Client: How does an antibody grip a site where small hydrophobic side chains sit beside an arginine-bearing loop? The target is an aminoacyl-tRNA hydrolase from Actinomycetes.

Target sequence: MSGTQFGTEGESLSDAAVVTIEVSPLIAMTSGKLTAQCGHAAQLAWDLMDRSARERWRSDGFRVRVEHPDAVTWAATRRPVSVVDAGFTELDGPTETTRAHWAR

Starting Fv: VH: EVQLQQSGVELVRAGSSVKMSCKASGYTSKNDLMNWVKQRPGQGLEWIGYNWAAIDYAAYNEKFKGKTTLTVDKSSSTAYMQLRSLTSEDSAVYFCARQNLGTPYSPFDYWGQGTTLTVSS VL: DIQMTQIPSSLSASLGDRVSISCRASQDIYGFLNWYQQKPDGTIKLLIYFAYRLQSGVPSRFSGSGSGTDYSLTISNLEQEDIATYFCQQSYKLPTTFGGGTKLEIK

Consultant: It must cover nonpolar surface while giving polar groups hydrogen-bond partners. All structures and binding effects here are computed, not measured. Numbering is sequential along each chain, and antibody residues carry VH or VL; all others are the target's.

Client: Round 1 makes VH L101N, VH G102N and VL L94N. VH Leu101 rests on Ala75, VH Gly102 grazes Leu26, Pro94 and Thr95, and VL Leu94 lies against Ala76, bonding backbone to backbone.

Consultant: The calculation strongly disfavors this, finding no reliable pose. Polar amides probably suit these nonpolar contacts poorly, though the swaps can't be judged separately.

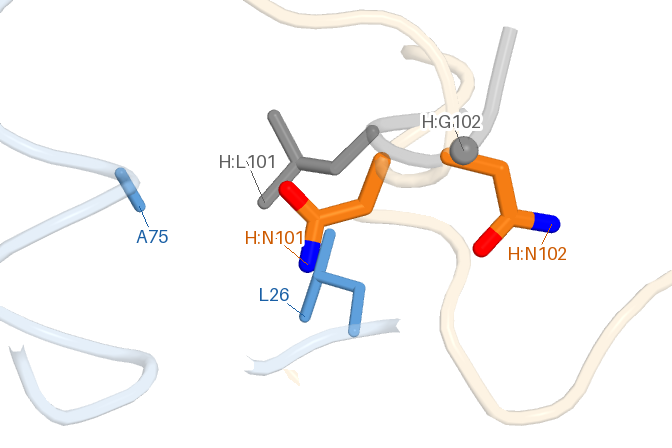
VH L101N and G102N near Leu26 and Ala75, with old side chains gray, new ones orange and target residues blue. In every panel, a dashed line is a polar contact in that particular model; the description keeps to bonds found in a majority of the models.

Client: Round 2 tries VH N31Y and VL Y92Q. VH Asn31 brushes Leu26. VL Tyr92 packs against Arg78 and Arg79, with backbone hydrogen bonds involving Thr77 and Arg78.

Consultant: The pair is predicted to strengthen binding, and both carry forward. VH Tyr31 covers Leu26 and Leu91 and hydrogen-bonds to the Leu26 backbone. VL Gln92 keeps the main-chain bond with Arg78 and adds a side-chain bond to that backbone. Either the ring's coverage or the amide's bond could explain the gain.

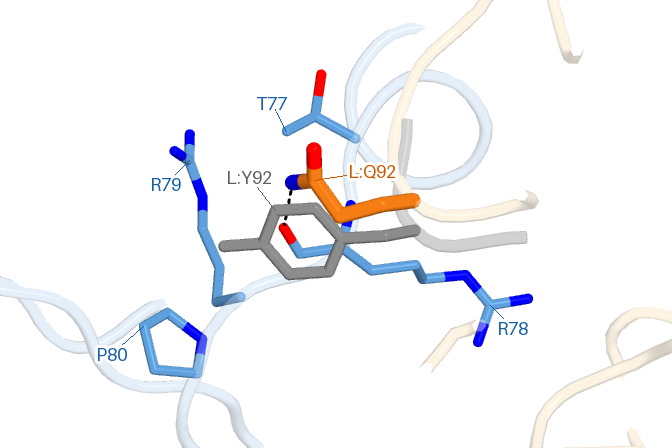
VL Y92Q beside Thr77, Arg78, Arg79 and Pro80.

Client: Round 3 adds VH T103N, VL F32Y and VL R53K. Only VL Phe32 has a steady contact, against Arg78.

Consultant: These are expected to enhance affinity, and all join the best design so far. VL Tyr32 still meets Arg78, VL Tyr30 gains Arg79, and the other new residues make no lasting contact. A hydroxyl may suit this polar loop, but the contacts don't establish the cause.

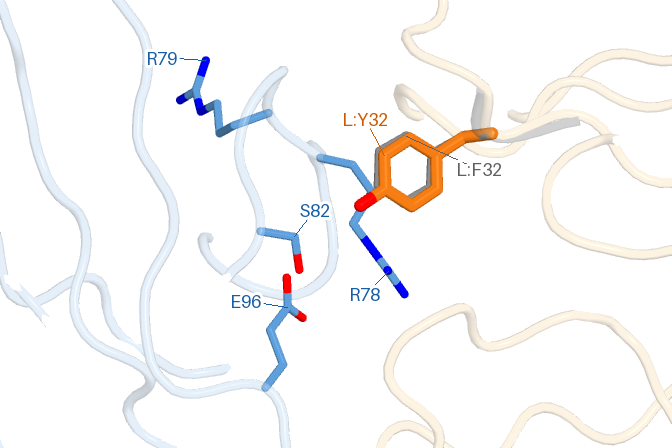
VL F32Y with Arg78, Arg79, Ser82 and Glu96.

Client: Round 4 brings VH Y31M, VH Y50R and VL L94F. VH Tyr31 covers Leu26 and Leu91, VH Tyr50 skims Val72 and Ala75, and VL Leu94 holds Ala76.

Consultant: That is predicted to be very harmful, leaving no dependable pose. Lost ring coverage, a charge near nonpolar residues or crowding at Ala76 could each contribute.

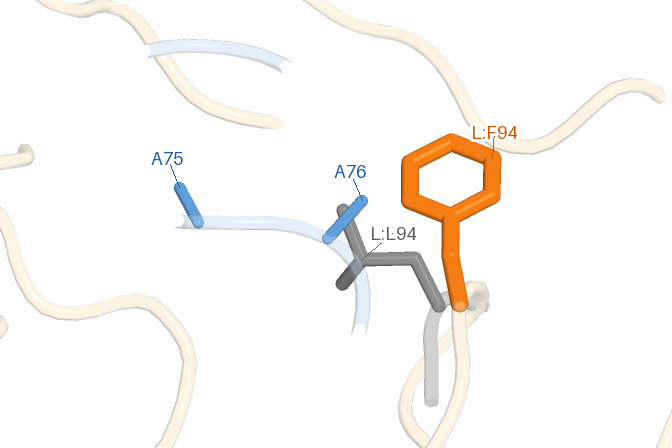
VL L94F near Ala75 and Ala76.

Client: In round 5, VH G102L and S106G? VH Gly102 grazes Leu91 and Pro94, while VH Ser106 hydrogen-bonds to Arg78.

Consultant: They are predicted to be harmless, but bring no gain and aren't kept. VH Leu102 reaches Leu91, and new hydrogen bonds from VL Ser91 and VL Tyr32 to the arginine loop may offset the lost serine bond.

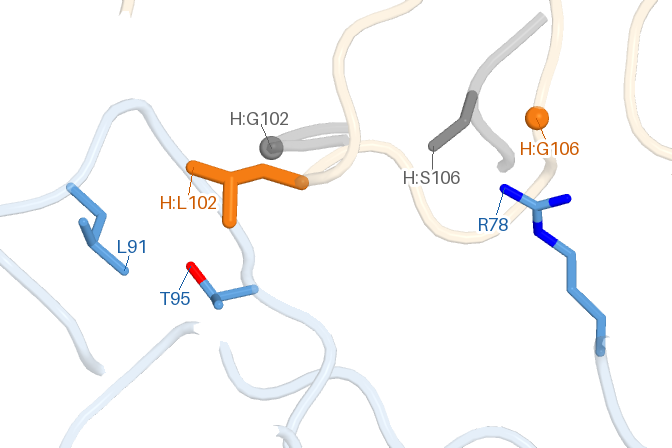
VH G102L and S106G with Arg78, Leu91 and Thr95.

Client: Round 6 has VH Y57R, VL D28P and VL Y30W. VH Tyr57 sits on Val72, VL Tyr30 on Arg79 and Pro80, and VL Asp28 has no steady partner.

Consultant: Expected affinity is about unchanged, so nothing is adopted. VH Arg57 still covers Val72, presumably with its hydrocarbon stem, and VL Trp30 extends to Arg78 without evident profit.

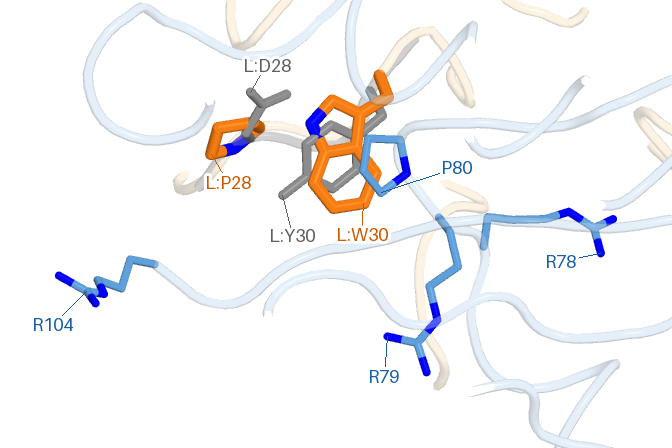
VL Y30W and D28P with Arg78, Arg79, Pro80 and Arg104.

Client: Round 7 makes VL Y32L, Q92E and L94F. VL Tyr32 leans on Arg78, VL Gln92 bonds to its backbone, and VL Leu94 meets Ala76.

Consultant: Binding is predicted to weaken sharply, and no convincing pose emerges. Glutamate looks attractive near arginine, but cannot donate a hydrogen bond as glutamine does. The lost ring and the bulkier phenylalanine are also suspects.

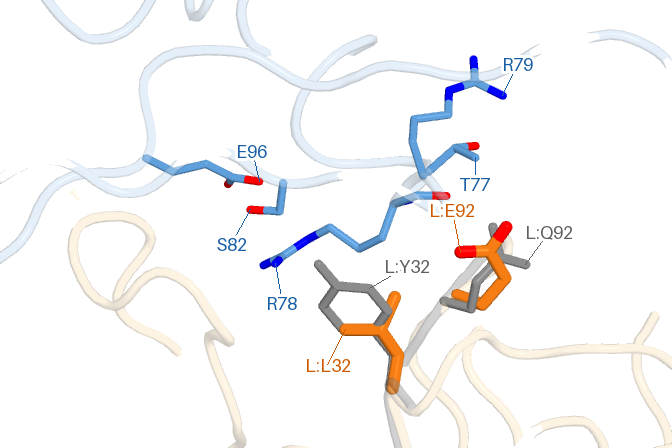
VL Y32L and Q92E with Thr77, Arg78, Arg79, Ser82 and Glu96.

Client: What of round 8, with VH Y31W, VH Y57M and VL Q92L? The old residues contact Leu26 and Leu91, Val72, and Arg78, respectively.

Consultant: The set is heavily disfavored by the calculation. Each replacement packs against the same partners, but VL Leu92 lacks the side-chain bond to the Arg78 backbone. That loss may matter, although the VH swaps could share the blame.

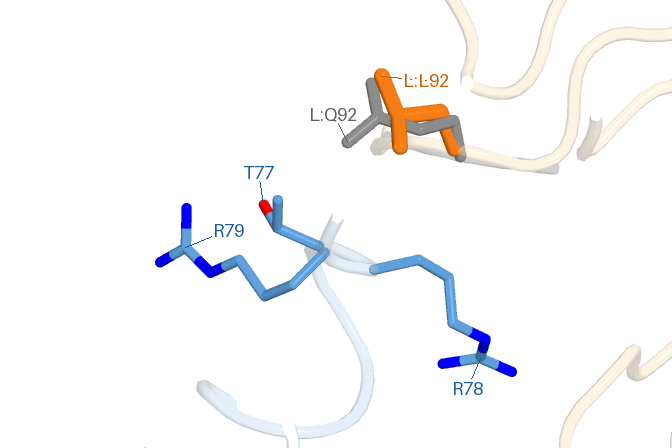
VL Q92L beside Thr77, Arg78 and Arg79.

Client: Round 9 tries VH Y50F, VH Y105H and VL S91N. All replace light contacts: VH Tyr50 with Val72 and Ala75, VH Tyr105 with Arg78 and Val84, VL Ser91 with Arg78.

Consultant: This is expected to reduce affinity. VL Asn91 gains a backbone bond to Arg78, but VH Phe50 loses touch with the target and VH His105 leaves Val84. Those glancing tyrosine contacts may be useful.

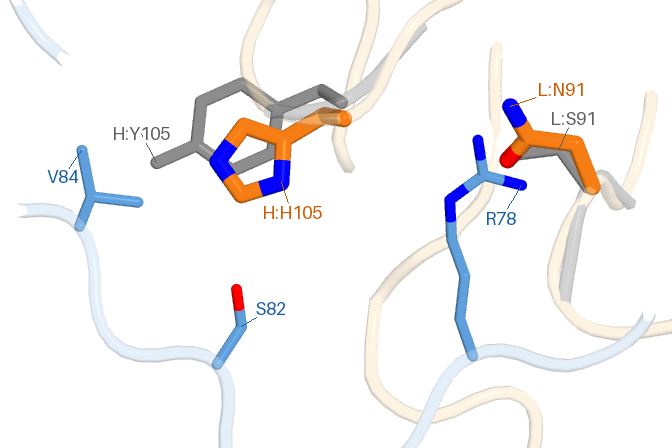
VH Y105H and VL S91N with Arg78, Ser82 and Val84.

Client: Round 10 pairs VH Y57W, where tyrosine covers Val72, with VL Y30M, where it covers Arg79 and Pro80.

Consultant: The pairing is predicted to be harmful. The partners stay the same, so contacts alone don't explain it. Perhaps a flat ring fits Arg79 and Pro80 better than flexible methionine.

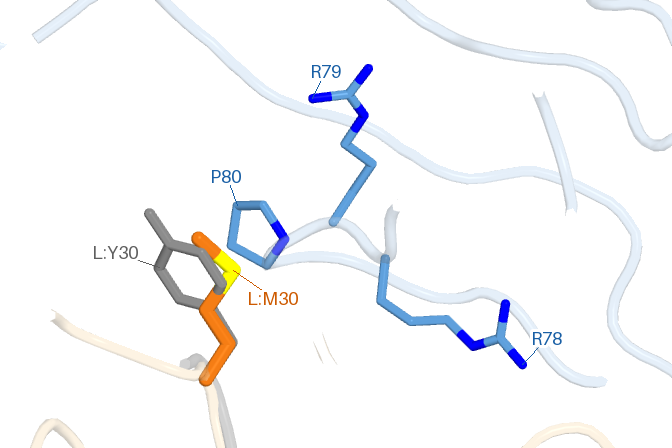
VL Y30M near Arg78, Arg79 and Pro80.

Client: Round 11 combines VH S106G, at the serine bonded to Arg78, with VL K93T, whose lysine brushes Ala76 and Thr77.

Consultant: The calculation is indifferent, and the best design so far stands. VL Thr93 packs against Thr77 and hydrogen-bonds to it, perhaps compensating as the serine bond again disappears.

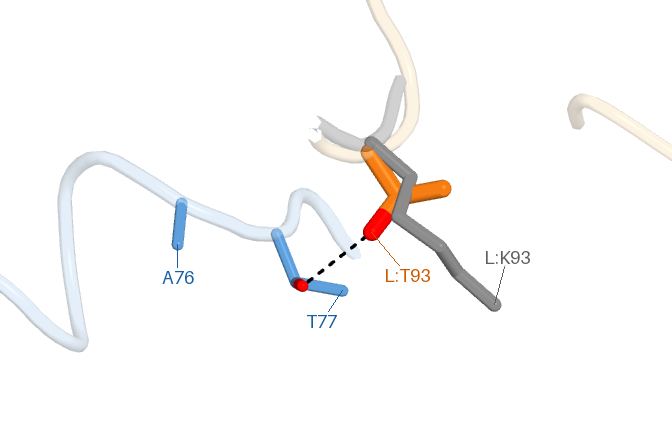
VL K93T beside Ala76 and Thr77.

Client: Round 12 makes VH L101W and Y105F. VH Leu101 now only grazes Leu26, Ala75 and Arg78; VH Tyr105 grazes Arg78 and Val84.

Consultant: Together they are predicted to weaken binding. VH Trp101 reaches Trp74, Ala75 and Arg78, while VH Phe105 loses Val84. The indole may be too bulky, or the tyrosine hydroxyl may be missed.

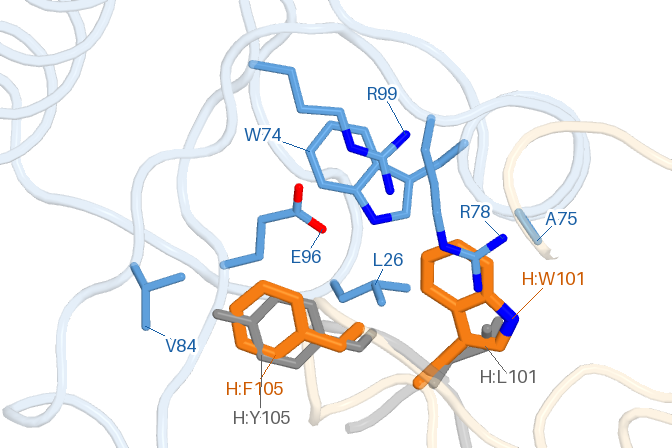
VH L101W and Y105F amid Leu26, Trp74, Ala75, Arg78, Val84, Glu96 and Arg99.

Client: Round 13 offers VH L101F, VL Y30R and VL L94I. VH Leu101 skims Leu26, Ala75 and Arg78, VL Tyr30 covers Arg79 and Pro80, and VL Leu94 holds Ala76.

Consultant: Affinity is expected to drop steeply, with no trustworthy pose. Repulsion between VL Arg30 and the target's arginines is a plausible contributor.

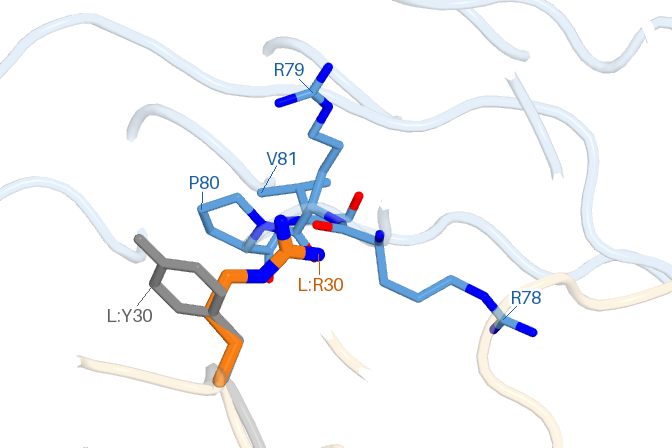
VL Y30R with Arg78, Arg79, Pro80 and Val81.

Client: Round 14 has VH G102V, VL D28W and VL L94I. VH Gly102 brushes Leu91 and Pro94, VL Asp28 lacks a steady contact, and VL Leu94 sits on Ala76.

Consultant: These are disfavored by the calculation. VL Ile94 preserves the Ala76 contacts, VH Val102 only skims Pro94, Thr95 and Glu96, and VL Trp28 finds no partner. The contacts offer no clear cause.

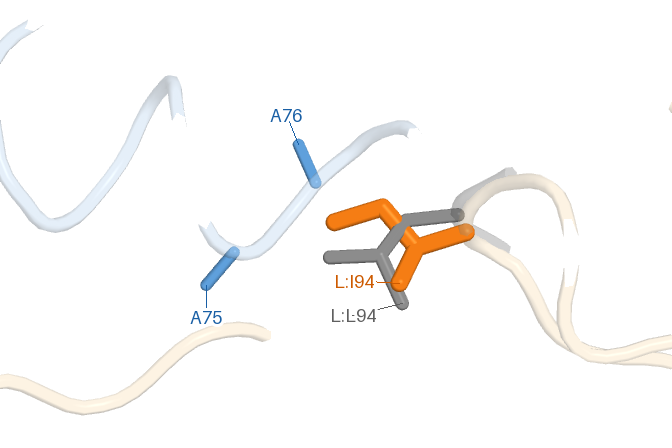
VL L94I near Ala75 and Ala76.

Client: Round 15 tries VH Y27N, VH L101F and VL Y30W. VH Tyr27 grazes Asp92, VH Leu101 grazes Leu26, Ala75 and Arg78, and VL Tyr30 covers Arg79 and Pro80.

Consultant: The swaps are predicted to be harmless, though none is retained. VH Asn27 loses contact, VH Phe101 settles on Leu26 and Ala75, and VL Trp30 adds Arg78. Tolerance of this phenylalanine suggests that round 13 suffers mainly from its VL swaps.

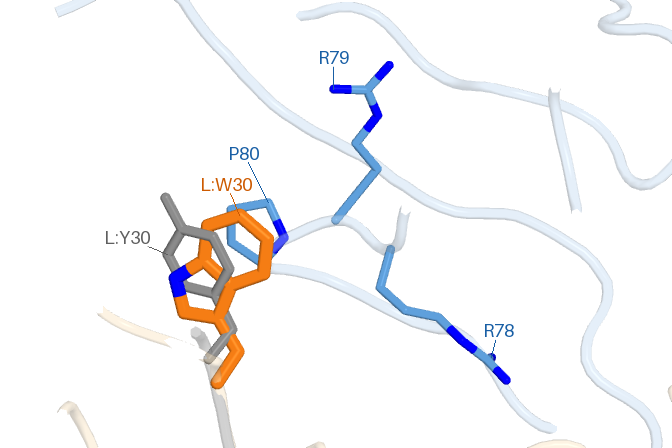
VL Y30W beside Arg78, Arg79 and Pro80.

Client: Round 16 makes VL K93I and L94V. The lysine brushes Ala76 and Thr77; the leucine packs and bonds with Ala76.

Consultant: Predicted binding holds about level, so neither carries forward. VL Ile93 rests on Thr77, and VL Val94 keeps the Ala76 packing and backbone bond, apparently enough here.

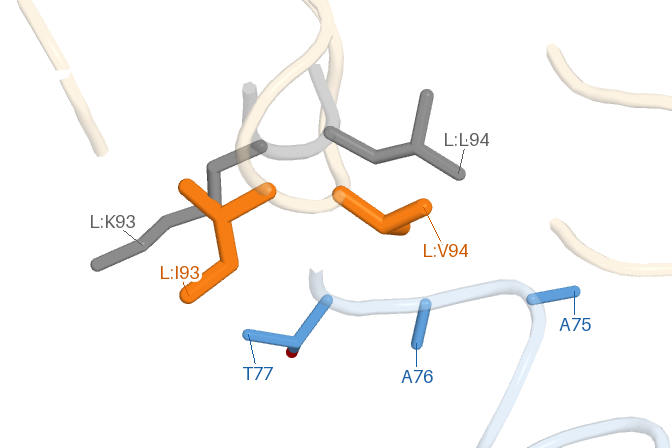
VL L94V and K93I with Ala75, Ala76 and Thr77.

Client: Round 17 brings VH Y31L, VH Y57D and VL Q92E. The tyrosines cover Leu26, Leu91 and Val72, and the glutamine bonds to the Arg78 backbone.

Consultant: This is predicted to be severely harmful, with no reliable pose. Carboxylates probably suit neither a valine surface nor a backbone carbonyl, and a ring is lost too.

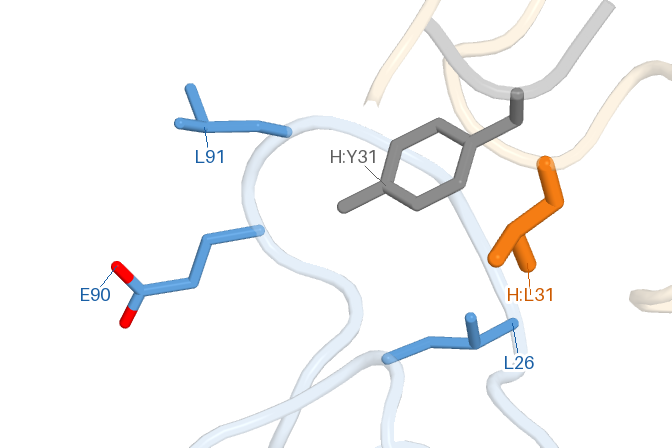
VH Y31L near Leu26, Glu90 and Leu91.

Client: Round 18 makes VH Y50F, VH Y105P and VL Y32G. VH Tyr50 skims Val72 and Ala75, VH Tyr105 skims Arg78 and Val84, and VL Tyr32 packs against Arg78.

Consultant: These are expected to reduce affinity greatly, and the pose becomes uncertain. Stripping rings from around Arg78 is a likely cause, and proline may also distort the loop.

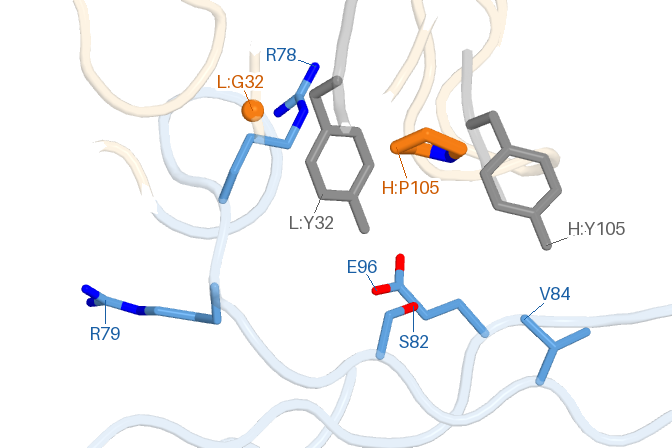
VL Y32G and VH Y105P with Arg78, Arg79, Ser82, Val84 and Glu96.

Client: Which design is best overall?

Consultant: The one from round 3, carrying VH N31Y and T103N with VL F32Y, R53K and Y92Q. It has a confidently modelled interface and is predicted to bind far better than the start.

Final Fv: VH: EVQLQQSGVELVRAGSSVKMSCKASGYTSKYDLMNWVKQRPGQGLEWIGYNWAAIDYAAYNEKFKGKTTLTVDKSSSTAYMQLRSLTSEDSAVYFCARQNLGNPYSPFDYWGQGTTLTVSS VL: DIQMTQIPSSLSASLGDRVSISCRASQDIYGYLNWYQQKPDGTIKLLIYFAYKLQSGVPSRFSGSGSGTDYSLTISNLEQEDIATYFCQQSQKLPTTFGGGTKLEIK

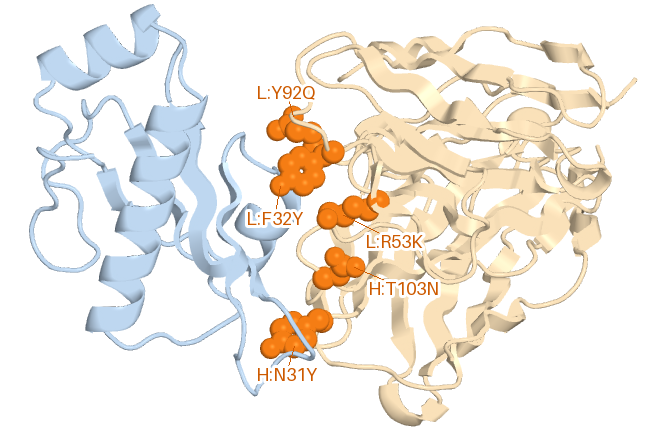
The final complex, target pale blue and binder pale orange, with side chains that differ from the start as orange spheres.

Client: So what does this target want?

Consultant: The predictions favor surrounding the arginine loop with rings and neutral hydrogen-bonding groups. VL Tyr32 lies against Arg78, VL Gln92 bonds to its backbone, and VH Ser106 and the VH Pro104 backbone bond to it too, though the serine seems replaceable. VL position 30 suits tyrosine or tryptophan over Arg79 and Pro80.

On the nonpolar surface, they favor VH Tyr31 over Leu26 and Leu91, VH Trp52 on Leu26 and Ala71, VH Tyr57 on Val72, and VH Pro104 on Val84. VL position 94 suits leucine or valine, bonded by its backbone to Ala76.

Since swaps come in groups, the cautions are inferences. Avoid replacing VH Tyr31, VH Tyr50, VH Tyr105, VL Tyr32 or VL Gln92. Avoid arginine at VL position 30, aspartate at VH position 57, and asparagine, phenylalanine or isoleucine at VL position 94. Extra contacts alone do not reliably improve predicted binding.